Engineer: A methionine surrounded by lysines and aspartates marks this site on a PepSY domain-containing protein from Methylobacteriaceae. The binder is a nanobody, numbered sequentially along its chain rather than by an antibody scheme.

The target sequence is: MRLTTTLLALTLIAGSSLAARADEKLPPDQQAKVEAMLKQEGFTKWKEIELDDGMIEVDDAIDASGKQFDLKLDPKTLAIVKRKAE

The starting nanobody is: EVQLVESGGGLVQPGGSLTLSCAASGFAFSDYYLAWYRQAPGKKRELVAGITSRGRTTYMDSVKGRFTISRDNAKNSVYLQMNSLRAEDTAVYYCAALESTDDGKEYWGQGTLVTVSS

The predicted pose of the binder on its target:
């Protein structure tokens, strides 16, 4: 199992993974709430967070056991409504 | 075979009401997040309303106070009550069921057309 580079959340990623879906970024306050929820749910890192079809999508979220998931979240409640192991 | 079947779409005047229904066969809704999406011509598909397995609801801002999502797990159905309809609500409405387990299952209906026109 190869661990991808630990991203320093929020601070220096401006020119990296976010560019893949530039027109679908979350507002900063919503971004912060999602990141807090992910940490509370036990995820230690993730690649990108975006809005698609009105749902929040989190790519490559890695939990404490090292398992990787793609997640869909309800945009208001932030409930994980779908997770797909990768 | 797993299916979601929407019904209840149609033509309605502004200010009118419709109830959309979605029934599942081949699986039980009880552990699923249920949602209604819509797509108007030339627009991106958007989440209209969602309801968690525990019954917490979410609405897009433009429909809040006018639309109500509900679920009836015993009938394996989800509903969207649409009141005070406006021309902007014209779209094909899709029901979806999303599973939060590691499987990540996602089921979609075929859509039902709602037209709001005077």
């Amino acid at each position: 199992m190869r661990l991808t580079t630990t991203l320093l959340a929020l601070t220096l990623i401006a020119g990296s993974s976010l560019a893949a879906r530039a027109d679908e970024k979350l507002p900063p306050d919503q971004q912060a709430k999602v990141e807090a929820m992910l940490k509370q749910e036990g995820f230690t890192k993730w690649k990108e967070i975006e809005l698609d079809d009105g749902m929040i999508e989190v790519d490559d979220a890695i939990d404490a056991s090292g398992k990787q998931f793609d997640l869909k979240l309800d945009p208001k409640t932030l409930a994980i409504v779908k997770r797909k192991a990768e | 075979e797993v299916q979601l079947v929407e019904s209840g779409g149609g033509l309605v005047q502004p200010g009118g009401s419709l109830t959309l229904s979605c029934a599942a066969s081949g699986f039980a809704f009880s552990d699923y997040y249920l949602a209604w999406y819509r797509q108007a011509p030339g627009k991106k598909r958007e989440l209209v309303a969602g309801i968690t397995s525990r019954g917490r609801t979410t609405y897009m801002d433009s429909v809040k106070g006018r639309f109500t999502i509900s679920r009836d797990n015993a009938k394996n159905s989800v509903y969207l009550q649409m009141n005070s309809l406006r021309a902007e609500d014209t779209a094909v409405y899709y029901c979806a069921a999303l599973e939060s387990t590691d499987d990540g299952k996602e089921y979609w209906g075929q859509g039902t057309l709602v037209t709001v026109s005077s």

How do they meet?

Analyst: Every structure and binding change here is a computed prediction, not a measurement. The binder's Y33, in CDR1, rests on that methionine, M55, and on target V81, and hydrogen-bonds to target D74. Framework residues R45 and L47 hold target D53 through a salt bridge and a backbone hydrogen bond. CDR2 meets the target loop from D74 to T77, and CDR3 follows the target strand around V81 to R83.

Engineer: With the start as the current lead, what does T58Y/T101W/G104W do?

Analyst: The mutant ranks lower. In the lead, T58 in CDR2 hydrogen-bonds to target D74, while in CDR3 G104 pairs backbones with target R83 and T101 only grazes it. Three large rings may be hard to accommodate, but the mutant has no reliable placement to show which is responsible.

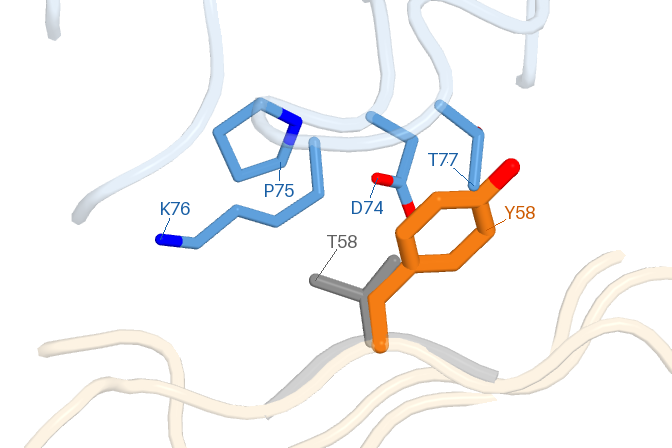
T58Y is overlaid on the earlier pose near target D74, P75 and K76, with the old side chain gray, the new one orange and target residues blue. Here and below, any dashes link polar atoms that lie close in one sampled model; the text counts only contacts that most of the models share.

Engineer: What about R56N/T58N/Y59E, all in CDR2?

Analyst: Predicted binding is about the same, so the lead stays. N56 gives up the contact with target T77, and N58 still lies against target D74 and K76 but lacks the hydrogen bond. Position 59 has no lasting contact either way. Elsewhere, binder M60 gains target P75, while L47 loses its backbone bond and L98 and D102 lose packing. The contacts don't explain why these losses cost so little.

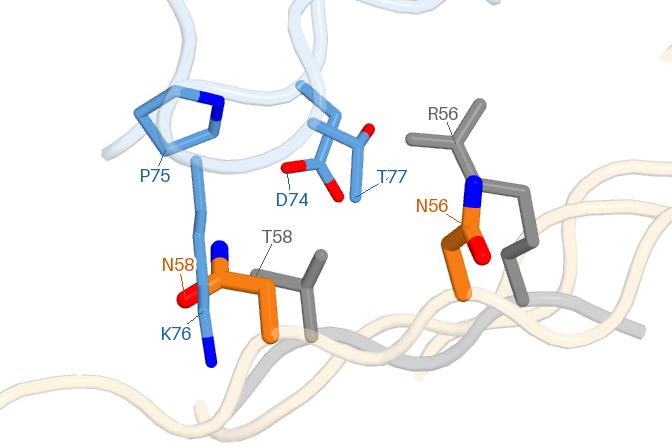
T58N and R56N are shown beside target D74, P75, K76 and T77.

Engineer: And T52R alone?

Analyst: Computed binding goes down. This CDR2 threonine only brushes target A79, yet with arginine the binder finds no dependable orientation. A long, positive side chain may crowd the interface or be repelled by the site's lysines.

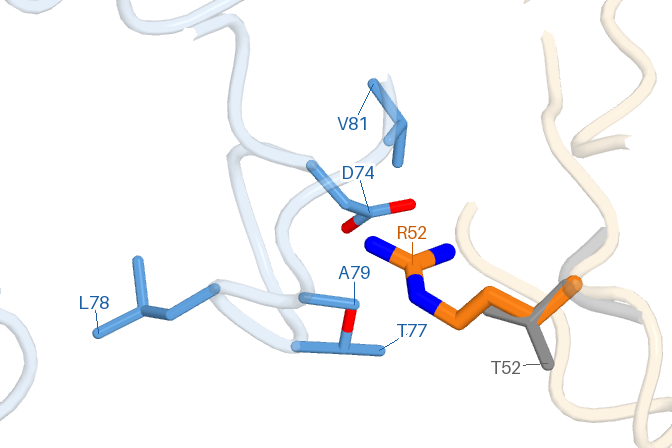
T52R is overlaid on the earlier pose near target D74, T77, A79 and V81.

Engineer: How does S100N fare in CDR3?

Analyst: It ranks higher and becomes the current lead. Serine sits against target V81 and has a backbone hydrogen bond with target R83. Asparagine still engages both, and it also lies against target I80 and hydrogen-bonds to its backbone. Binder L98 picks up target K82 too. An amide can both donate and accept hydrogen bonds, and asparagine's length probably suits this stretch of the target.

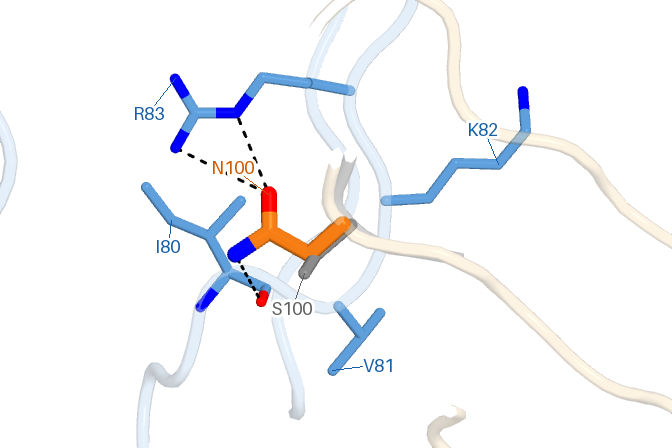
S100N is shown with target I80, V81, K82 and R83.

Engineer: From there, what happens with N100M/G104W/E106D?

Analyst: Predicted binding is far weaker, and the bound arrangement is uncertain. Methionine cannot replace the amide's hydrogen bonds, and tryptophan adds bulk where G104 meets the backbone of target R83. Aspartate shortens the side chain that forms salt bridges with target K72 and K82. Any of these could contribute.

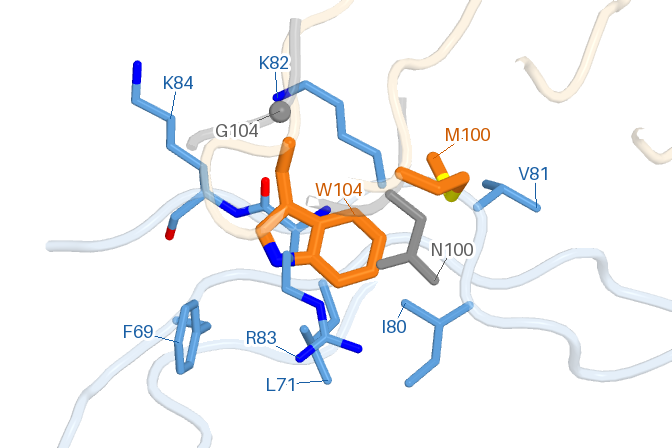
N100M and G104W are overlaid on the earlier pose along target I80 to K84.

Engineer: What is the result for Y33V/T101K?

Analyst: It is a much poorer predicted binder, with no trustworthy pose. Valine has neither the ring that covers target M55 and V81 nor a hydroxyl for target D74. Lysine at 101 also brings positive charge near target R83, so the blame cannot be assigned to one change.

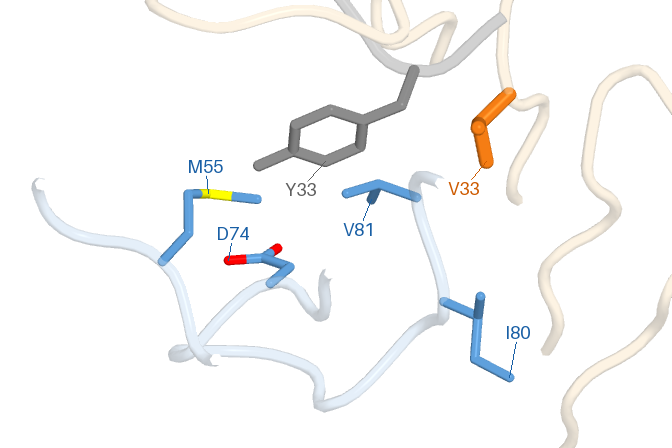
Y33V is shown with target M55, D74, I80 and V81.

Engineer: And D31I/L98F?

Analyst: The ranking is essentially unchanged, and neither change is kept. Position 31, in CDR1, has no stable contact before or after. In CDR3, phenylalanine keeps leucine's contacts with target V81 and K82 and reaches target K72, while G104 gains a backbone hydrogen bond to K82. However, binder E106 loses its salt bridge to K72 and its packing on K82, so the effects may cancel.

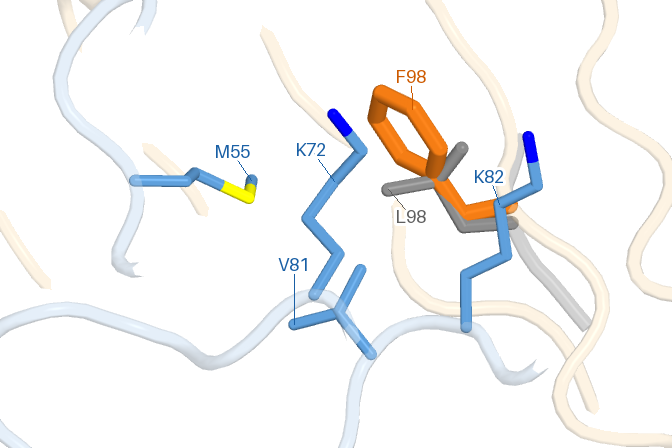
L98F is shown among target M55, K72, V81 and K82.

Engineer: What comes of R56N/N100E/T101Q?

Analyst: Computed binding falls steeply, and the mutant has no clear position on the target. In the lead, R56 rests on target T77, N100 hydrogen-bonds to target I80 and R83, and T101 is peripheral. Unlike asparagine, a charged glutamate side chain cannot donate a hydrogen bond, which may matter here, though the three changes are not separated.

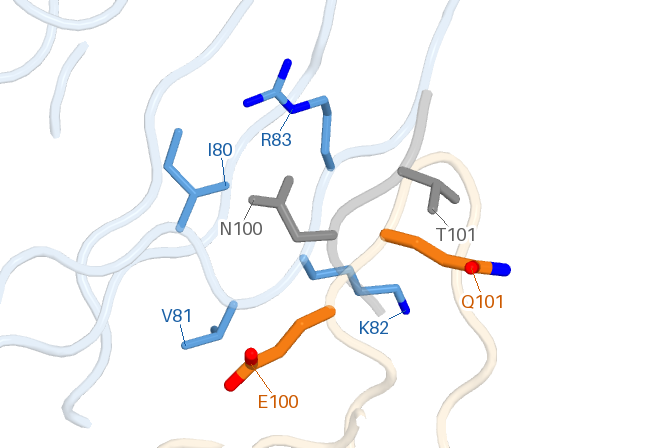
N100E and T101Q are shown with target I80, V81, K82 and R83.

Engineer: How does T58Y/D102L compare?

Analyst: The calculation disfavors it. In the lead, T58 holds the target's D74 loop, and D102 in CDR3 forms a salt bridge with target K67, lies on F69 and pairs backbones with A85. The mutant docks differently, with Y58 near target M55 and V81, and L102 over at target L26 and P27. Replacing two well-matched polar residues plausibly undermines the original arrangement.

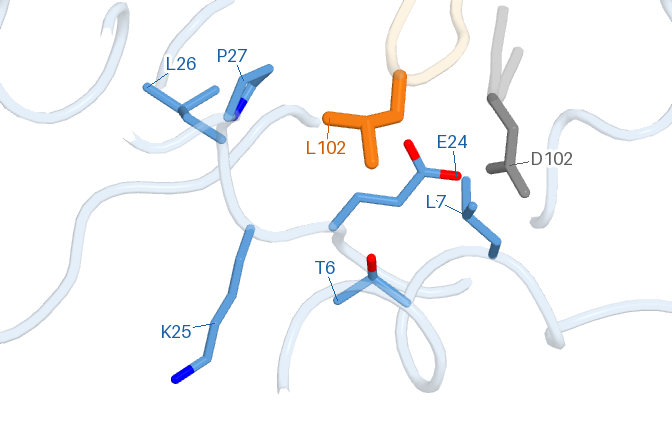
D102L is shown near target E24, L26 and P27, with the old binder overlaid on the new pose.

Engineer: What does L98I/T101Y/G104W give?

Analyst: It ranks far lower, and its position on the target is unresolved. Isoleucine moves the branch point of a side chain resting on target V81 and K82, and two aromatic rings arrive near target R83. G104W is again in a losing mutant, which suggests that the backbone pairing needs room, though that change is never isolated.

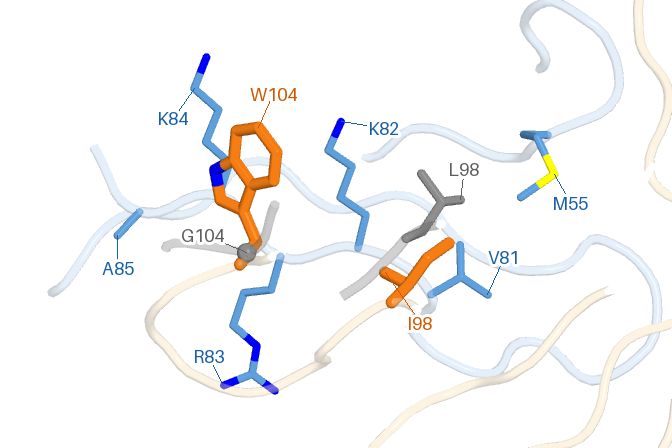
G104W and L98I are shown with target M55 and V81 to A85.

Engineer: And S53T/L98F?

Analyst: Predicted binding is stronger, and both changes join S100N in the current lead. F98 now spans target M55 and K72 as well as V81 and K82, although binder E106 again loses its salt bridge to K72. A broad ring plausibly suits this surface of methionine, valine and lysine carbon chains. Binder position 53, in CDR2, makes no persistent contact as serine or threonine. Since L98F gives no gain alongside D31I, the credit belongs to the pair.

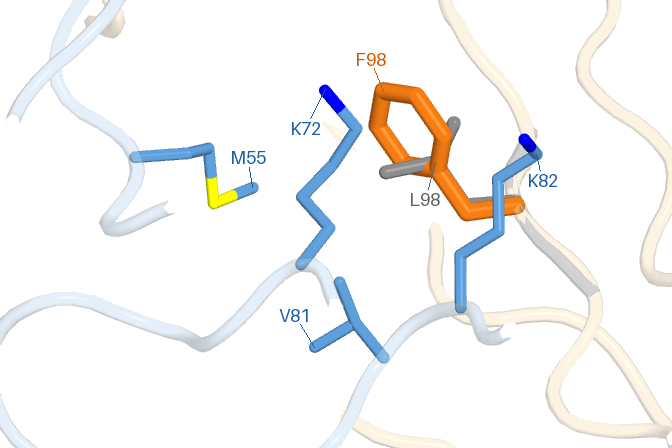
L98F is shown with target M55, K72, V81 and K82, with the old binder overlaid on the new pose.

Engineer: What about Y33F/F98Y, which removes one hydroxyl and adds another?

Analyst: Computed binding drops sharply, and no convincing complex emerges. F33 cannot make tyrosine's hydrogen bond to target D74, while Y98 brings a polar group to the patch around target M55 and V81. Either might explain the drop, even though both rings survive.

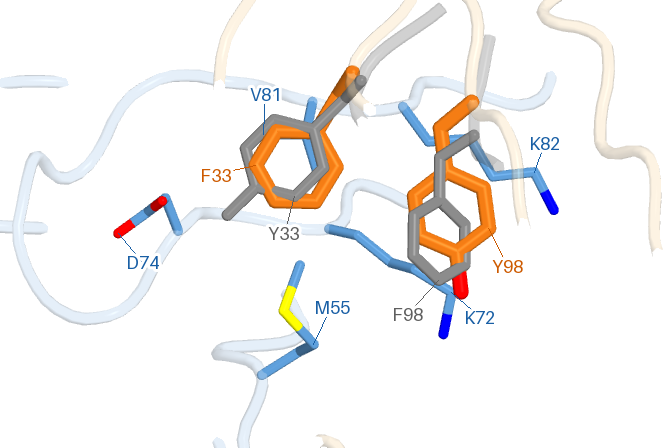
F98Y and Y33F are shown with target M55, K72, D74 and V81.

Engineer: Where does R56D/E99D/N100Q land?

Analyst: It ranks below the current lead. D56 only skims target T77, where arginine makes fuller contact, and position 99 in CDR3 stays marginal. Q100 keeps the hydrogen bond to the backbone of target I80 but loses the packing there and the bond to target R83. The losses at 56 and 100 are both plausible causes.

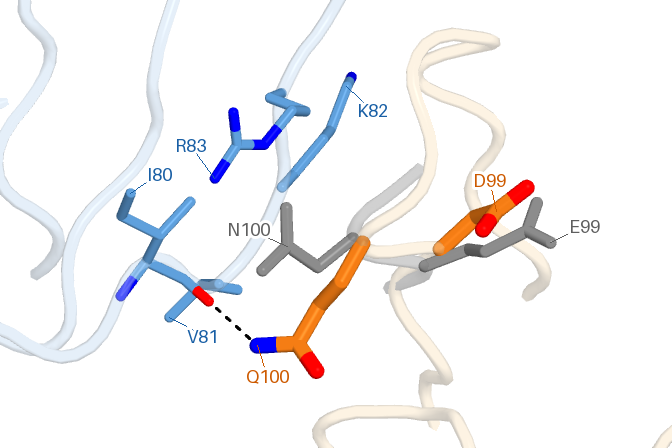
N100Q and E99D are shown along target I80 to R83.

Engineer: What does R54D/T101S/K105N do?

Analyst: The calculation favors it, and all three changes enter the current lead. Their own contacts hardly differ: binder position 54, in CDR2, has no lasting partner, while 101 and 105 still just brush target R83 and K82. Elsewhere, binder T57 gains a backbone hydrogen bond to target K76, and N100 pairs backbones with target V81. Removing two positive charges and adding a negative one may suit this lysine-rich site, or the loops may simply settle better. No single change can be credited.

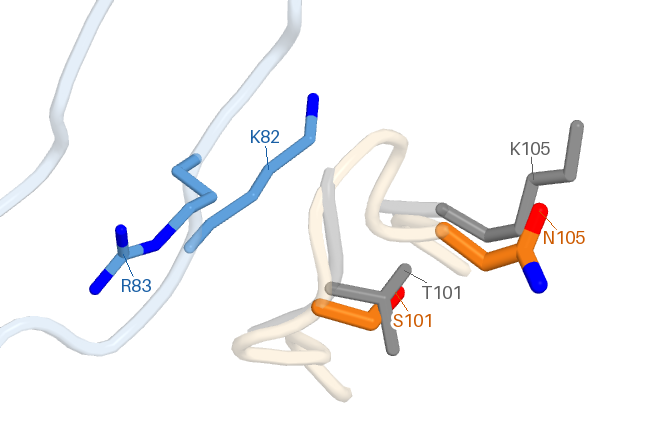
T101S and K105N are shown beside target K82 and R83.

Engineer: And F98H/S101E on that background?

Analyst: This is a far poorer predicted binder. Histidine keeps target K72 and V81 but lets go of M55 and K82, and E101 remains peripheral. Some contacts appear, including binder Y37 on target M55, but T57 and D102 lose backbone bonds and E106 loses its salt bridge to target K82. The smaller, more polar ring may cover the patch less well, though the glutamate could also disturb the loop.

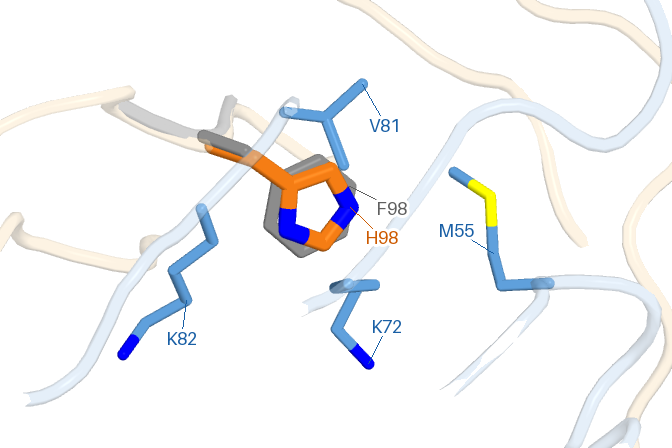
F98H is shown among target M55, K72, V81 and K82.

Engineer: How does Y33M/S101N come out?

Analyst: It is strongly disfavored by the calculation, with no well-defined binding mode. Methionine is hydrophobic, but it offers no flat ring for target M55 and V81 and no hydroxyl for target D74. Since S101 hardly meets target R83, position 33 is the likelier cause, though it is not isolated.

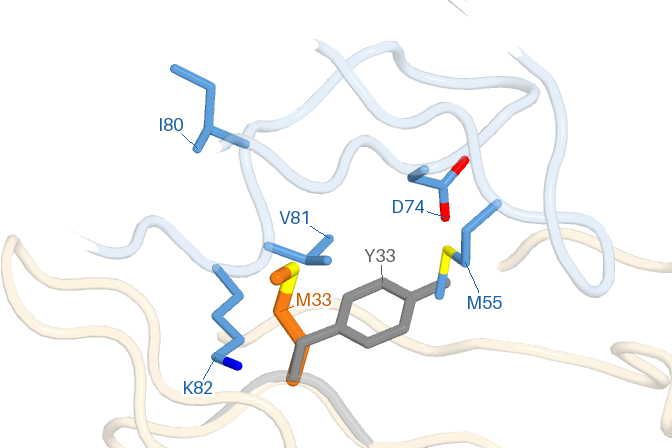
Y33M is overlaid on the earlier pose near target M55, D74 and V81.

Engineer: What about Y33H/D103Q?

Analyst: Predicted binding is much weaker, and the placement is unreliable. Histidine is aromatic and can hydrogen-bond, but it may be too short to serve target M55, V81 and D74 together. D103Q also removes the charge behind a CDR3 salt bridge with target K84, so there are two possible causes.

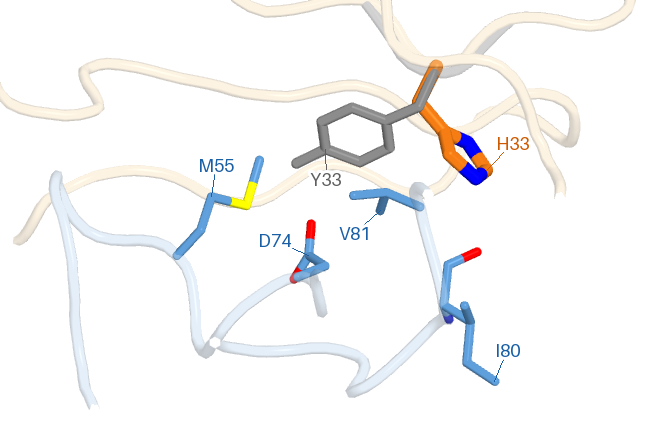
Y33H is overlaid on the earlier pose beside target M55, D74 and V81.

Engineer: And N100Q by itself?

Analyst: Computed binding goes down. Glutamine retains the contacts with target I80 but loses the backbone pairing with V81 and the hydrogen bond to R83. Binder D102 and D103 gain contacts with target R83, yet D102 leaves target F69 and A85, and F98 leaves target K82. The amide is the same, so one extra methylene appears enough to shift how CDR3 fits the strand.

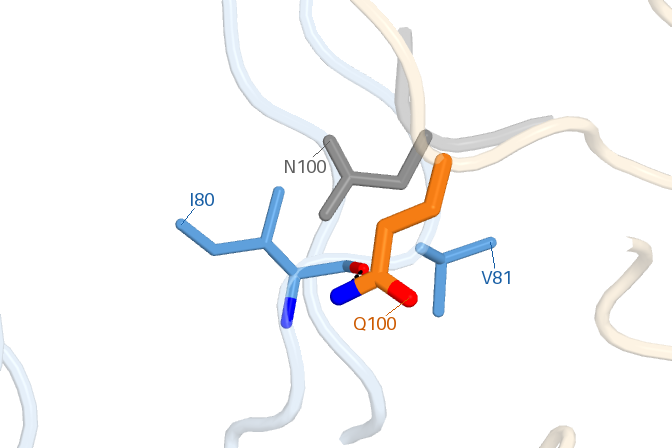
N100Q is shown with target I80 and V81, with the old binder overlaid on the new pose.

Engineer: How does E99G/N100E/D103S fare?

Analyst: It ranks lower. E100 makes only glancing contact with target I80 to R83, without asparagine's hydrogen bonds. S103 loses the salt bridge to target K84, and binder E106 no longer rests on target K82. Position 99 stays marginal, though glycine might loosen the loop. A basic site apparently does not reward an acid at every position.

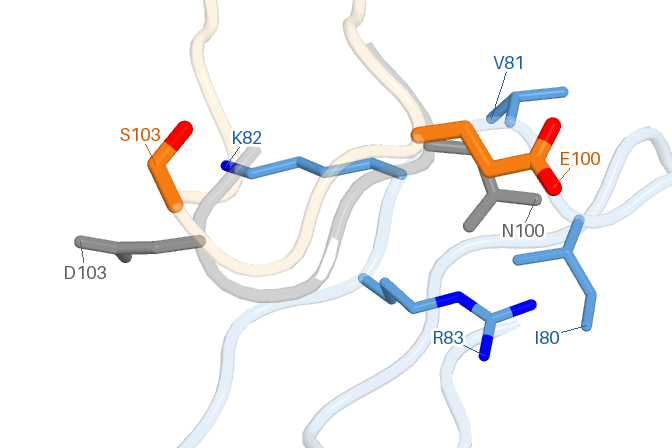
N100E and D103S are shown near target I80 to R83, with the old binder overlaid on the new pose.

Engineer: Which design is best overall?

Analyst: The one carrying S53T/R54D/L98F/S100N/T101S/K105N. It ranks far above the start, and its interface is predicted with confidence.

Its sequence is: EVQLVESGGGLVQPGGSLTLSCAASGFAFSDYYLAWYRQAPGKKRELVAGITTDGRTTYMDSVKGRFTISRDNAKNSVYLQMNSLRAEDTAVYYCAAFENSDDGNEYWGQGTLVTVSS

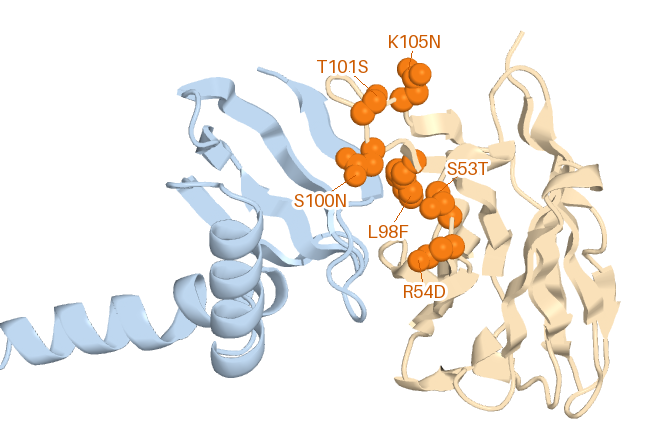
The whole final complex is shown with the target pale blue, the binder pale orange and the side chains that differ from the start as orange spheres.

Engineer: What does this target want from a binder?

Analyst: The predictions favor two rings over target M55 and V81: a tyrosine at binder position 33, which also hydrogen-bonds to target D74, and a nonpolar phenylalanine at 98. Along target I80 to R83, they favor asparagine at 100, where both serine and glutamine rank lower in direct comparisons, and glycine at 104 for backbone pairing. Acids at binder positions 102, 103 and 106 meet target K67, K84 and K82, respectively. Around that core, binder R45 and L47 hold target D53, and positions 56 to 58 line the target's D74 to T77 loop.

The calculation disfavors arginine at binder position 52. It also disfavors mutants that replace Y33, put a polar ring at 98, lengthen the side chain at 100, add a large ring at 58 or 104, or remove the acid at 102 or 103. Most of those changes come in combinations, so their individual costs remain inferences.